Engineer: This site on a DNA repair protein from Allopontixanthobacter mixes aromatic and aliphatic side chains with charges and exposed loop backbone. A nanobody has to cover the greasy parts without stranding the polar ones.

The target is: MPLADPRFLTFVRSHFENAREERLHVTYLDSAGHYLADETLATGLTHCAATRARTLFAKAMAADAKGFILAHNHPSGICRPSEDDIRSTDRVRHLAAALDIPLIDHLIVTTAHIYSMQSGRLL

The starting nanobody is: QVQLVESGGGLVQAGGSLRLSCAASGFGGFTLTEAWYRQAPGKEREWVAAISGIFGSIKYADSVKGRFTISRDNAKNTVYLQMNSLKPEDTAVYYCYVRTRRAYWGQGTQVTVSA

Predicted structure:
């Protein structure tokens, strides 16, 4: 629900303008949902999410984050998660729960749409 | 050009109300945090209230809870601070703050609360 705010969606899209390859981006939030920091973590999401988890959570701890939002683009234009996206997101969600720094959502971005993995629908 | 224009300040008797406005332009359509800060003479600038541009969640400093209300009109790109039950201690210059990838501050608007 809160992620449908047009201002937030514009922020999300700004990370992927003119991107020709997949990028993974994270936004770190405090307990009230206010912005702390954001980072581009990687290109190529299939196995890089697993190798980027250490960096993701190290930066979360450094920022004193209480939650985070992942986003990545599909240059193909297919605005739904691949099977690899689902598996990688489930692994990150499990690790996040164990560290008490929840994954709030994982967003898939294309030119036309943004898909929320948490809600299972387009935003 | 990014611009923040505060308005609505002035002189008011204790117990009165004022509504501050911060009209924002030039941001390209997104913000991460919108907030009000204030600075009394001889004191450090202090946070008053904030609204998240991501979730719309709101937080207040303890000194203003129950008396002040922050809100946003998305169509006008304007943030408001409704200040009720004003006290002399609320006398300060009030600053609009907007965070995108950079922090932006307004010029400030004076609020004076007479006993």
């Amino acid at each position: 629900m809160p992620l449908a705010d047009p201002r937030f969606l514009t922020f999300v899209r700004s990370h992927f303008e003119n991107a020709r390859e997949e990028r993974l981006h994270v936004t770190y939030l405090d307990s009230a949902g206010h912005y702390l920091a954001d980072e581009t973590l990687a290109t190529g999401l299939t196995h890089c999410a697993a190798t980027r988890a250490r960096t993701l959570f190290a930066k979360a701890m450094a920022a004193d984050a209480k939650g985070f939002i992942l986003a990545h683009n599909h240059p193909s234009g297919i605005c739904r998660p691949s099977e690899d996206d689902i598996r990688s997101t489930d692994r990150v969600r499990h690790l996040a729960a164990a560290l008490d720094i929840p994954l709030i959502d994982h967003l898939i971005v294309t030119t036309a749409h943004i898909y929320s993995m948490q809600s299972g629908r387009l935003l | 050009q990014v611009q923040l224009v505060e308005s609505g300040g002035g002189l008011v008797q204790a117990g009165g109300s004022l509504r501050l406005s911060c009209a924002a332009s030039g941001f390209g359509g997104f913000t991460l945090t919108e907030a009000w800060y204030r600075q009394a003479p001889g004191k450090e600038r202090e946070w008053v209230a904030a609204i998240s541009g991501i979730f719309g969640s709101i937080k207040y400093a303890d000194s203003v809870k129950g008396r002040f209300t922050i809100s946003r009109d998305n169509a006008k790109n304007t943030v408001y601070l409704q200040m009720n039950s004003l006290k002399p201690e609320d006398t300060a210059v009030y600053y609009c703050y907007v965070r995108t990838r950079r922090a932006y501050w307004g010029q400030g608007t004076q609020v004076t609360v007479s006993a």

Analyst: Every structure and outcome here is computed, and none is measured. Numbering is sequential along each chain, not by an antibody scheme. Each variant is built on and compared with the incumbent, the best design so far.

Engineer: What does F30L do in the binder's CDR1?

Analyst: Predicted binding is reduced. F30 rests against target R7, T10 and F11. Leucine may cover that helix less well, but the variant cannot be placed reliably.

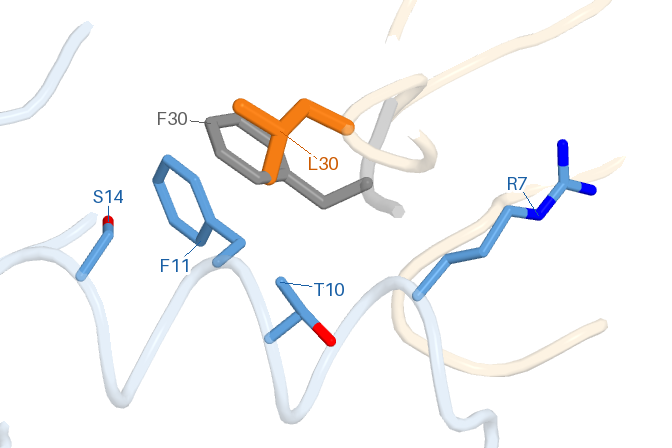
F30L beside target R7, T10, F11 and S14, with the old side chain gray, the new one orange and target residues blue. These views use one predicted model apiece and draw its polar contacts as dashes; the text counts only contacts that most of the models share.

Engineer: And G29E with F30M?

Analyst: The pair is computed to be unfavorable. G29 only grazes target P6, R7 and T10. The variant adds a charge there and removes the neighboring ring, but its position is too uncertain to show which matters.

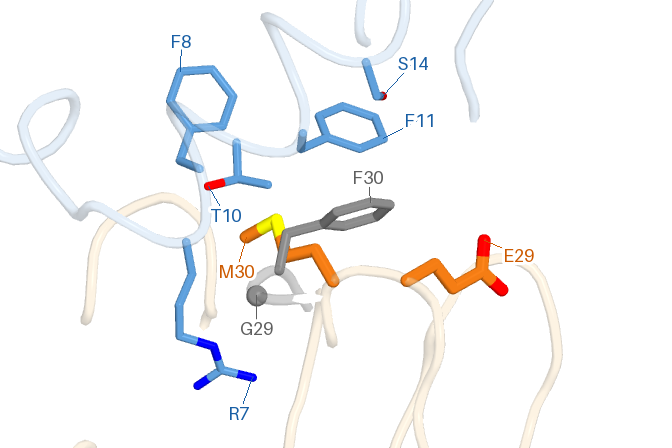
G29E and F30M near target R7, F8, T10, F11 and S14.

Engineer: What about F55L in CDR2?

Analyst: Predicted binding is greatly improved, making this the incumbent. Phenylalanine contacts target P2, L3, L29, G33, I69 and I104, while leucine keeps L29 and G33. Binder N74 also gains a hydrogen bond to target R7. The smaller side chain may let the loop settle more comfortably.

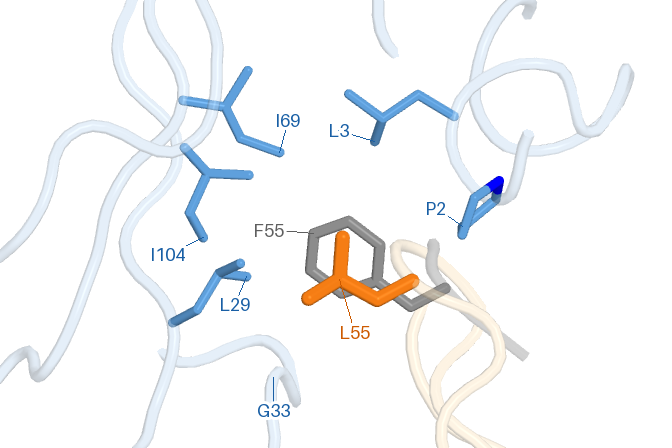
F55L among target P2, L3, L29, G33, I69 and I104.

Engineer: How do L32I, E34K and I54H fare together?

Analyst: Computed binding goes down sharply, and no dependable pose emerges. In the incumbent, L32 meets target F11 and Y35, I54 meets F8, L29 and Y35, and E34 forms a salt bridge with R7. Lysine could repel that arginine, and histidine may suit the greasy patch poorly, but no change is isolated.

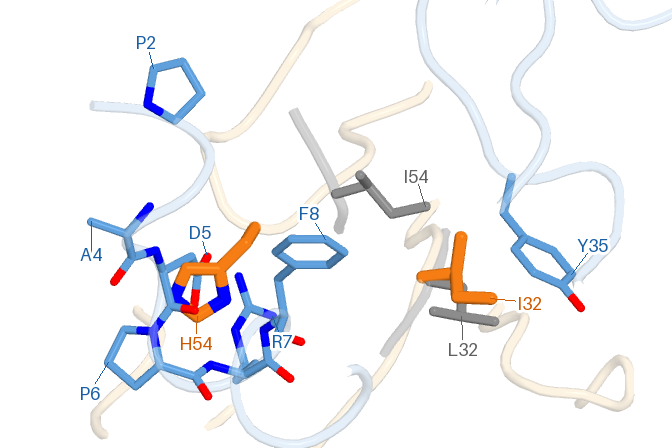
I54H and L32I, laid onto the earlier design's pose, near target D5, R7, F8 and Y35.

Engineer: What about G29Q alone?

Analyst: Predicted affinity is much lower. Glycine brushes target R7 and T10, whereas glutamine finds no lasting partner, though binder R99 gains contact with target Y35. The contacts don't explain the drop; CDR1 may need glycine's backbone freedom.

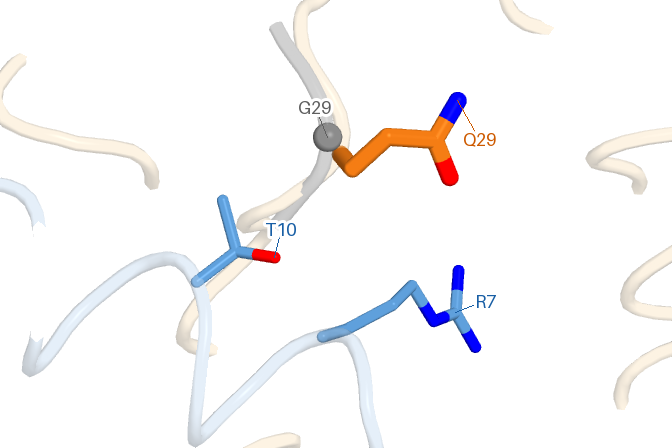
G29Q near target R7 and T10.

Engineer: And G53V in CDR2?

Analyst: It is predicted to stabilize the complex and is carried forward. Glycine hardly reaches target F8, while valine lies against D5 and R7, plausibly filling a gap. Contact with target H34 shifts from binder S52 and K59 to T33 and A50, and K59 loses its salt bridge to target D30.

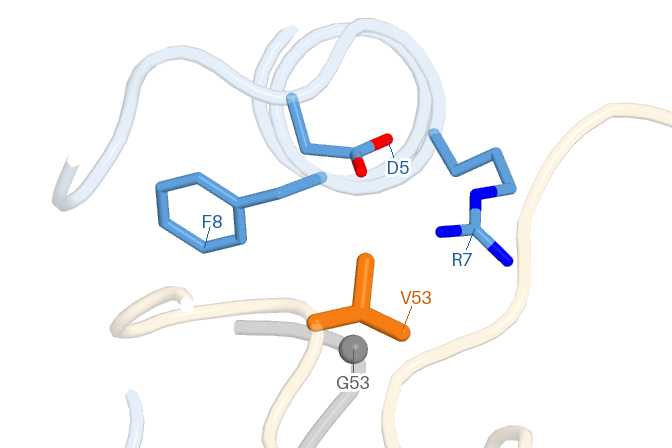
G53V beside target D5, R7 and F8.

Engineer: What comes of T31S, V53G and I58L?

Analyst: Predicted binding is strongly reduced. Position 31 loses its hydrogen bond to target R7, and 53 loses its packing against D5 and R7. Neither residue at 58 engages the target steadily. Removing the valine probably contributes, given its earlier benefit alone.

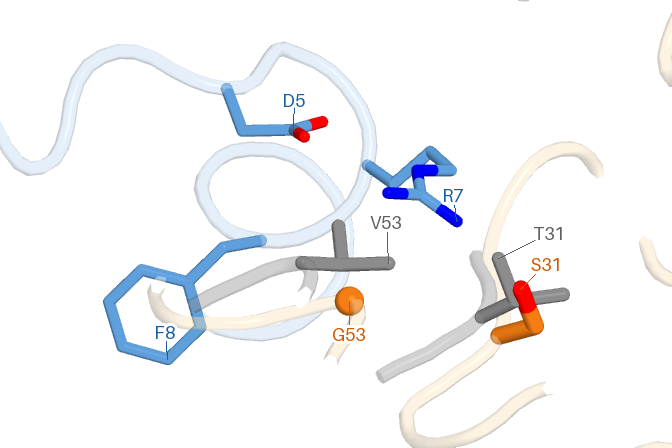
V53G and T31S near target D5, R7 and F8.

Engineer: And T31I, I51Y and I54V?

Analyst: Computed binding goes up, and all three enter the incumbent. Where I51 skims target H34, Y51 hydrogen-bonds to D5. I31 gives up the bond to target R7. V54 keeps target F8 and L29 but loses Y35 and a backbone bond to L3. Binder T33 gains a bond to the target's Y35 backbone. The credit belongs to the set.

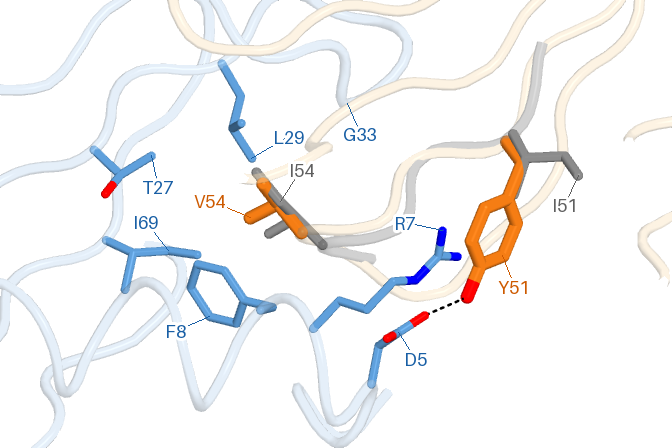
I54V and I51Y among target D5, R7, F8 and L29.

Engineer: How about L32H, Y51W and S57D?

Analyst: They are computed to be highly unfavorable. H32 keeps target Y35 but loses F11, and W51 loses the bond to D5. D57, like serine, has no stable partner. Lost nonpolar packing and lost hydrogen bonding could both matter.

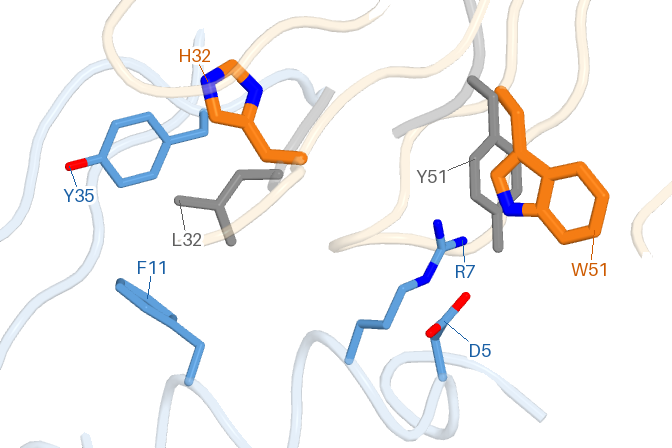
L32H and Y51W near target D5, R7, F11 and Y35.

Engineer: What happens with E34A and S52G?

Analyst: Predicted affinity is far lower. Alanine cannot keep the salt bridge to target R7. S52's packing and hydrogen bond at target G33 give way to a backbone bond from glycine to target H34. New bonds from binder S57 to target A32 and H34 apparently don't compensate, though the two changes can't be weighed separately.

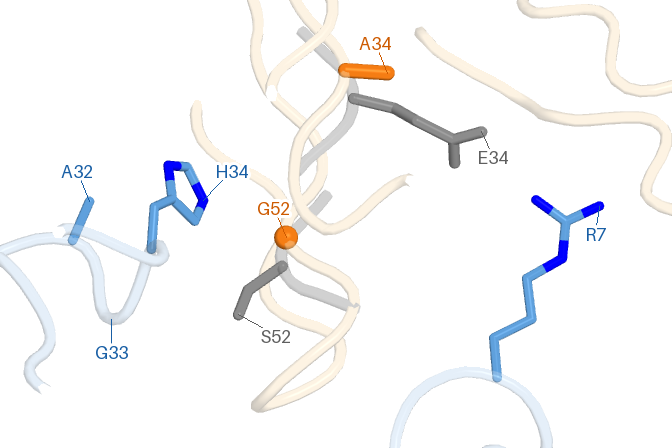
S52G and E34A beside target R7, A32, G33 and H34.

Engineer: And G56A with K59R?

Analyst: Predicted binding is essentially unchanged, so the incumbent stays. Alanine adds only glancing contact with the target's N-terminus. Arginine keeps lysine's contact with target A32 but lacks its bond to the S31 backbone.

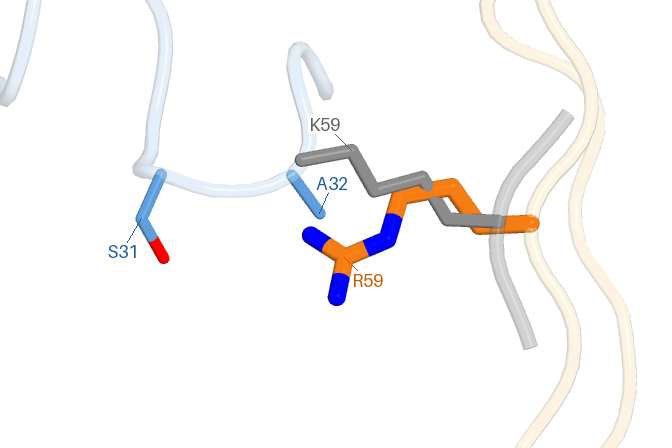
K59R beside target S31 and A32.

Engineer: What do F30V and Y51I do?

Analyst: They are predicted to destabilize the complex. Valine retains target T10 and F11 and trades S14 for R7, while isoleucine has no hydroxyl to offer target D5. Either change could be responsible.

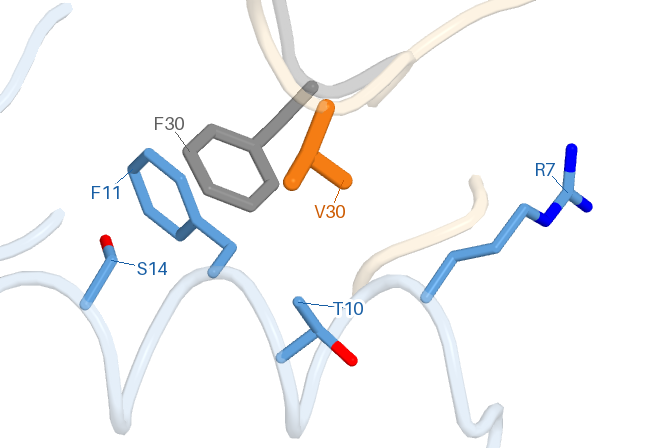
F30V beside target R7, T10, F11 and S14.

Engineer: What about S57G?

Analyst: Computed binding goes down. Neither residue holds a target contact, so the effect seems indirect. Binder S52 stops packing against target G33, and binder R101 against target Y35, perhaps because glycine loosens CDR2.

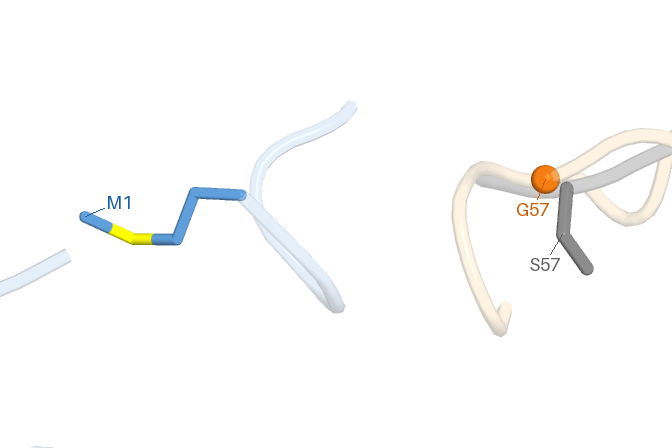
S57G shown with target M1.

Engineer: And V53L?

Analyst: Predicted binding is reduced by a wide margin. In this incumbent valine contacts target D5, R7 and F8, and leucine misses F8. Since glycine also trails valine, the spot seems to suit a compact, branched side chain.

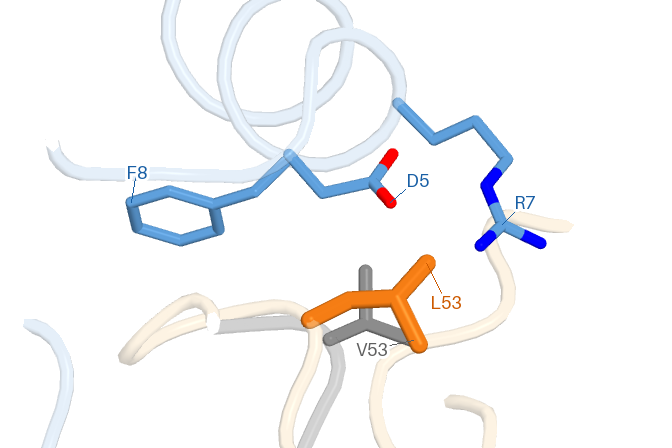
V53L beside target D5, R7 and F8.

Engineer: How does A50S do with K59R?

Analyst: Predicted affinity is higher, and both are kept. Serine preserves alanine's packing against target H34 and adds a hydrogen bond to it. Arginine here matches lysine's contacts with target S31 and A32. The new bond is a plausible reason, but A50S never appears alone.

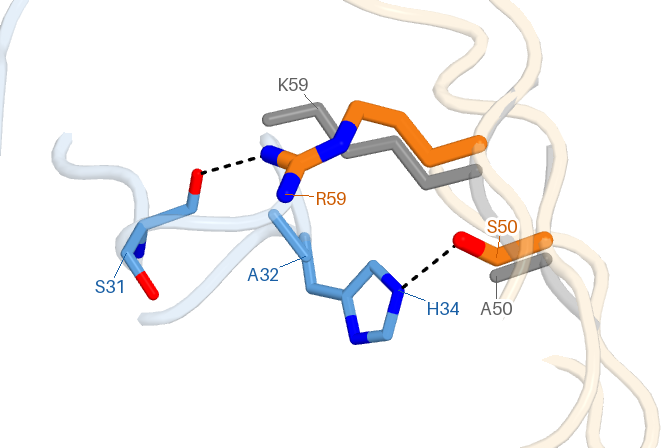
K59R and A50S near target S31, A32 and H34.

Engineer: And L55W?

Analyst: It is computed to be unfavorable. Leucine sits against target L29, G33 and I104; tryptophan leaves L29 and reaches M1 and P2. Binder T33 and R59 also lose their bonds to target backbone. As with phenylalanine, a ring may be too bulky here.

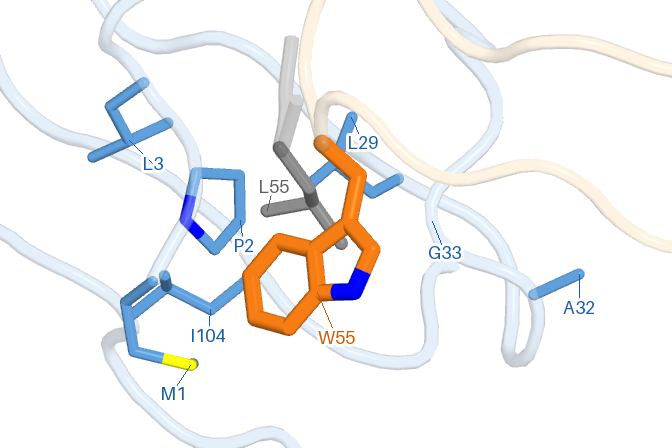
L55W among target M1, P2, L29, G33 and I104.

Engineer: Which design comes out best?

Analyst: The one carrying T31I, A50S, I51Y, G53V, I54V, F55L and K59R. Its predicted binding is greatly improved over the start, and its interface is modelled with confidence.

Its sequence is: QVQLVESGGGLVQAGGSLRLSCAASGFGGFILTEAWYRQAPGKEREWVASYSVVLGSIRYADSVKGRFTISRDNAKNTVYLQMNSLKPEDTAVYYCYVRTRRAYWGQGTQVTVSA

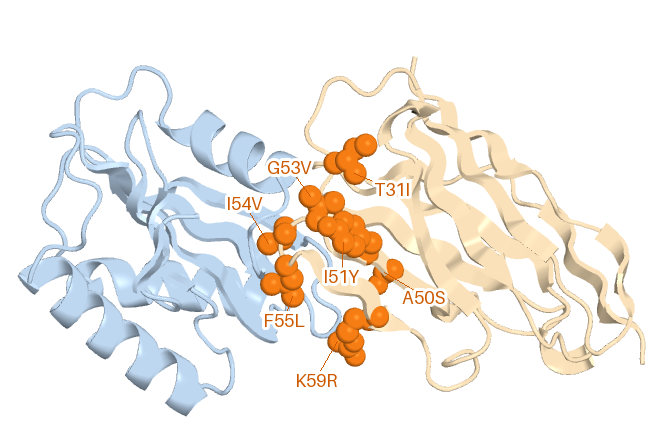
The whole final complex, with the target pale blue, the binder pale orange and side chains that differ from the start as orange spheres.

Engineer: So what does this target want from a binder?

Analyst: The predictions favor modest aliphatic side chains in CDR2: V53 against target D5, R7 and F8, V54 against F8 and L29, and L55 against L29, G33 and I104. In CDR1 they favor aromatic F30 and nonpolar L32 around target F11.

Polar partners surround that core. Acidic E34 pairs with target R7, and the hydroxyls of Y51, S50 and S52 serve target D5, H34 and the G33 backbone. Evidence for these, and for L32 and V54, comes from combined changes. Binder T33, R59 and R99 bond to target backbone and R101 pairs with target D38, though of these only position 59 is varied.

The predictions argue against rings at 55, glycine or leucine at 53, replacing G29 or F30, and glycine at 57. Variants that remove E34's charge also fare poorly. In these models, touching more of the target seems to count for less than fitting it closely.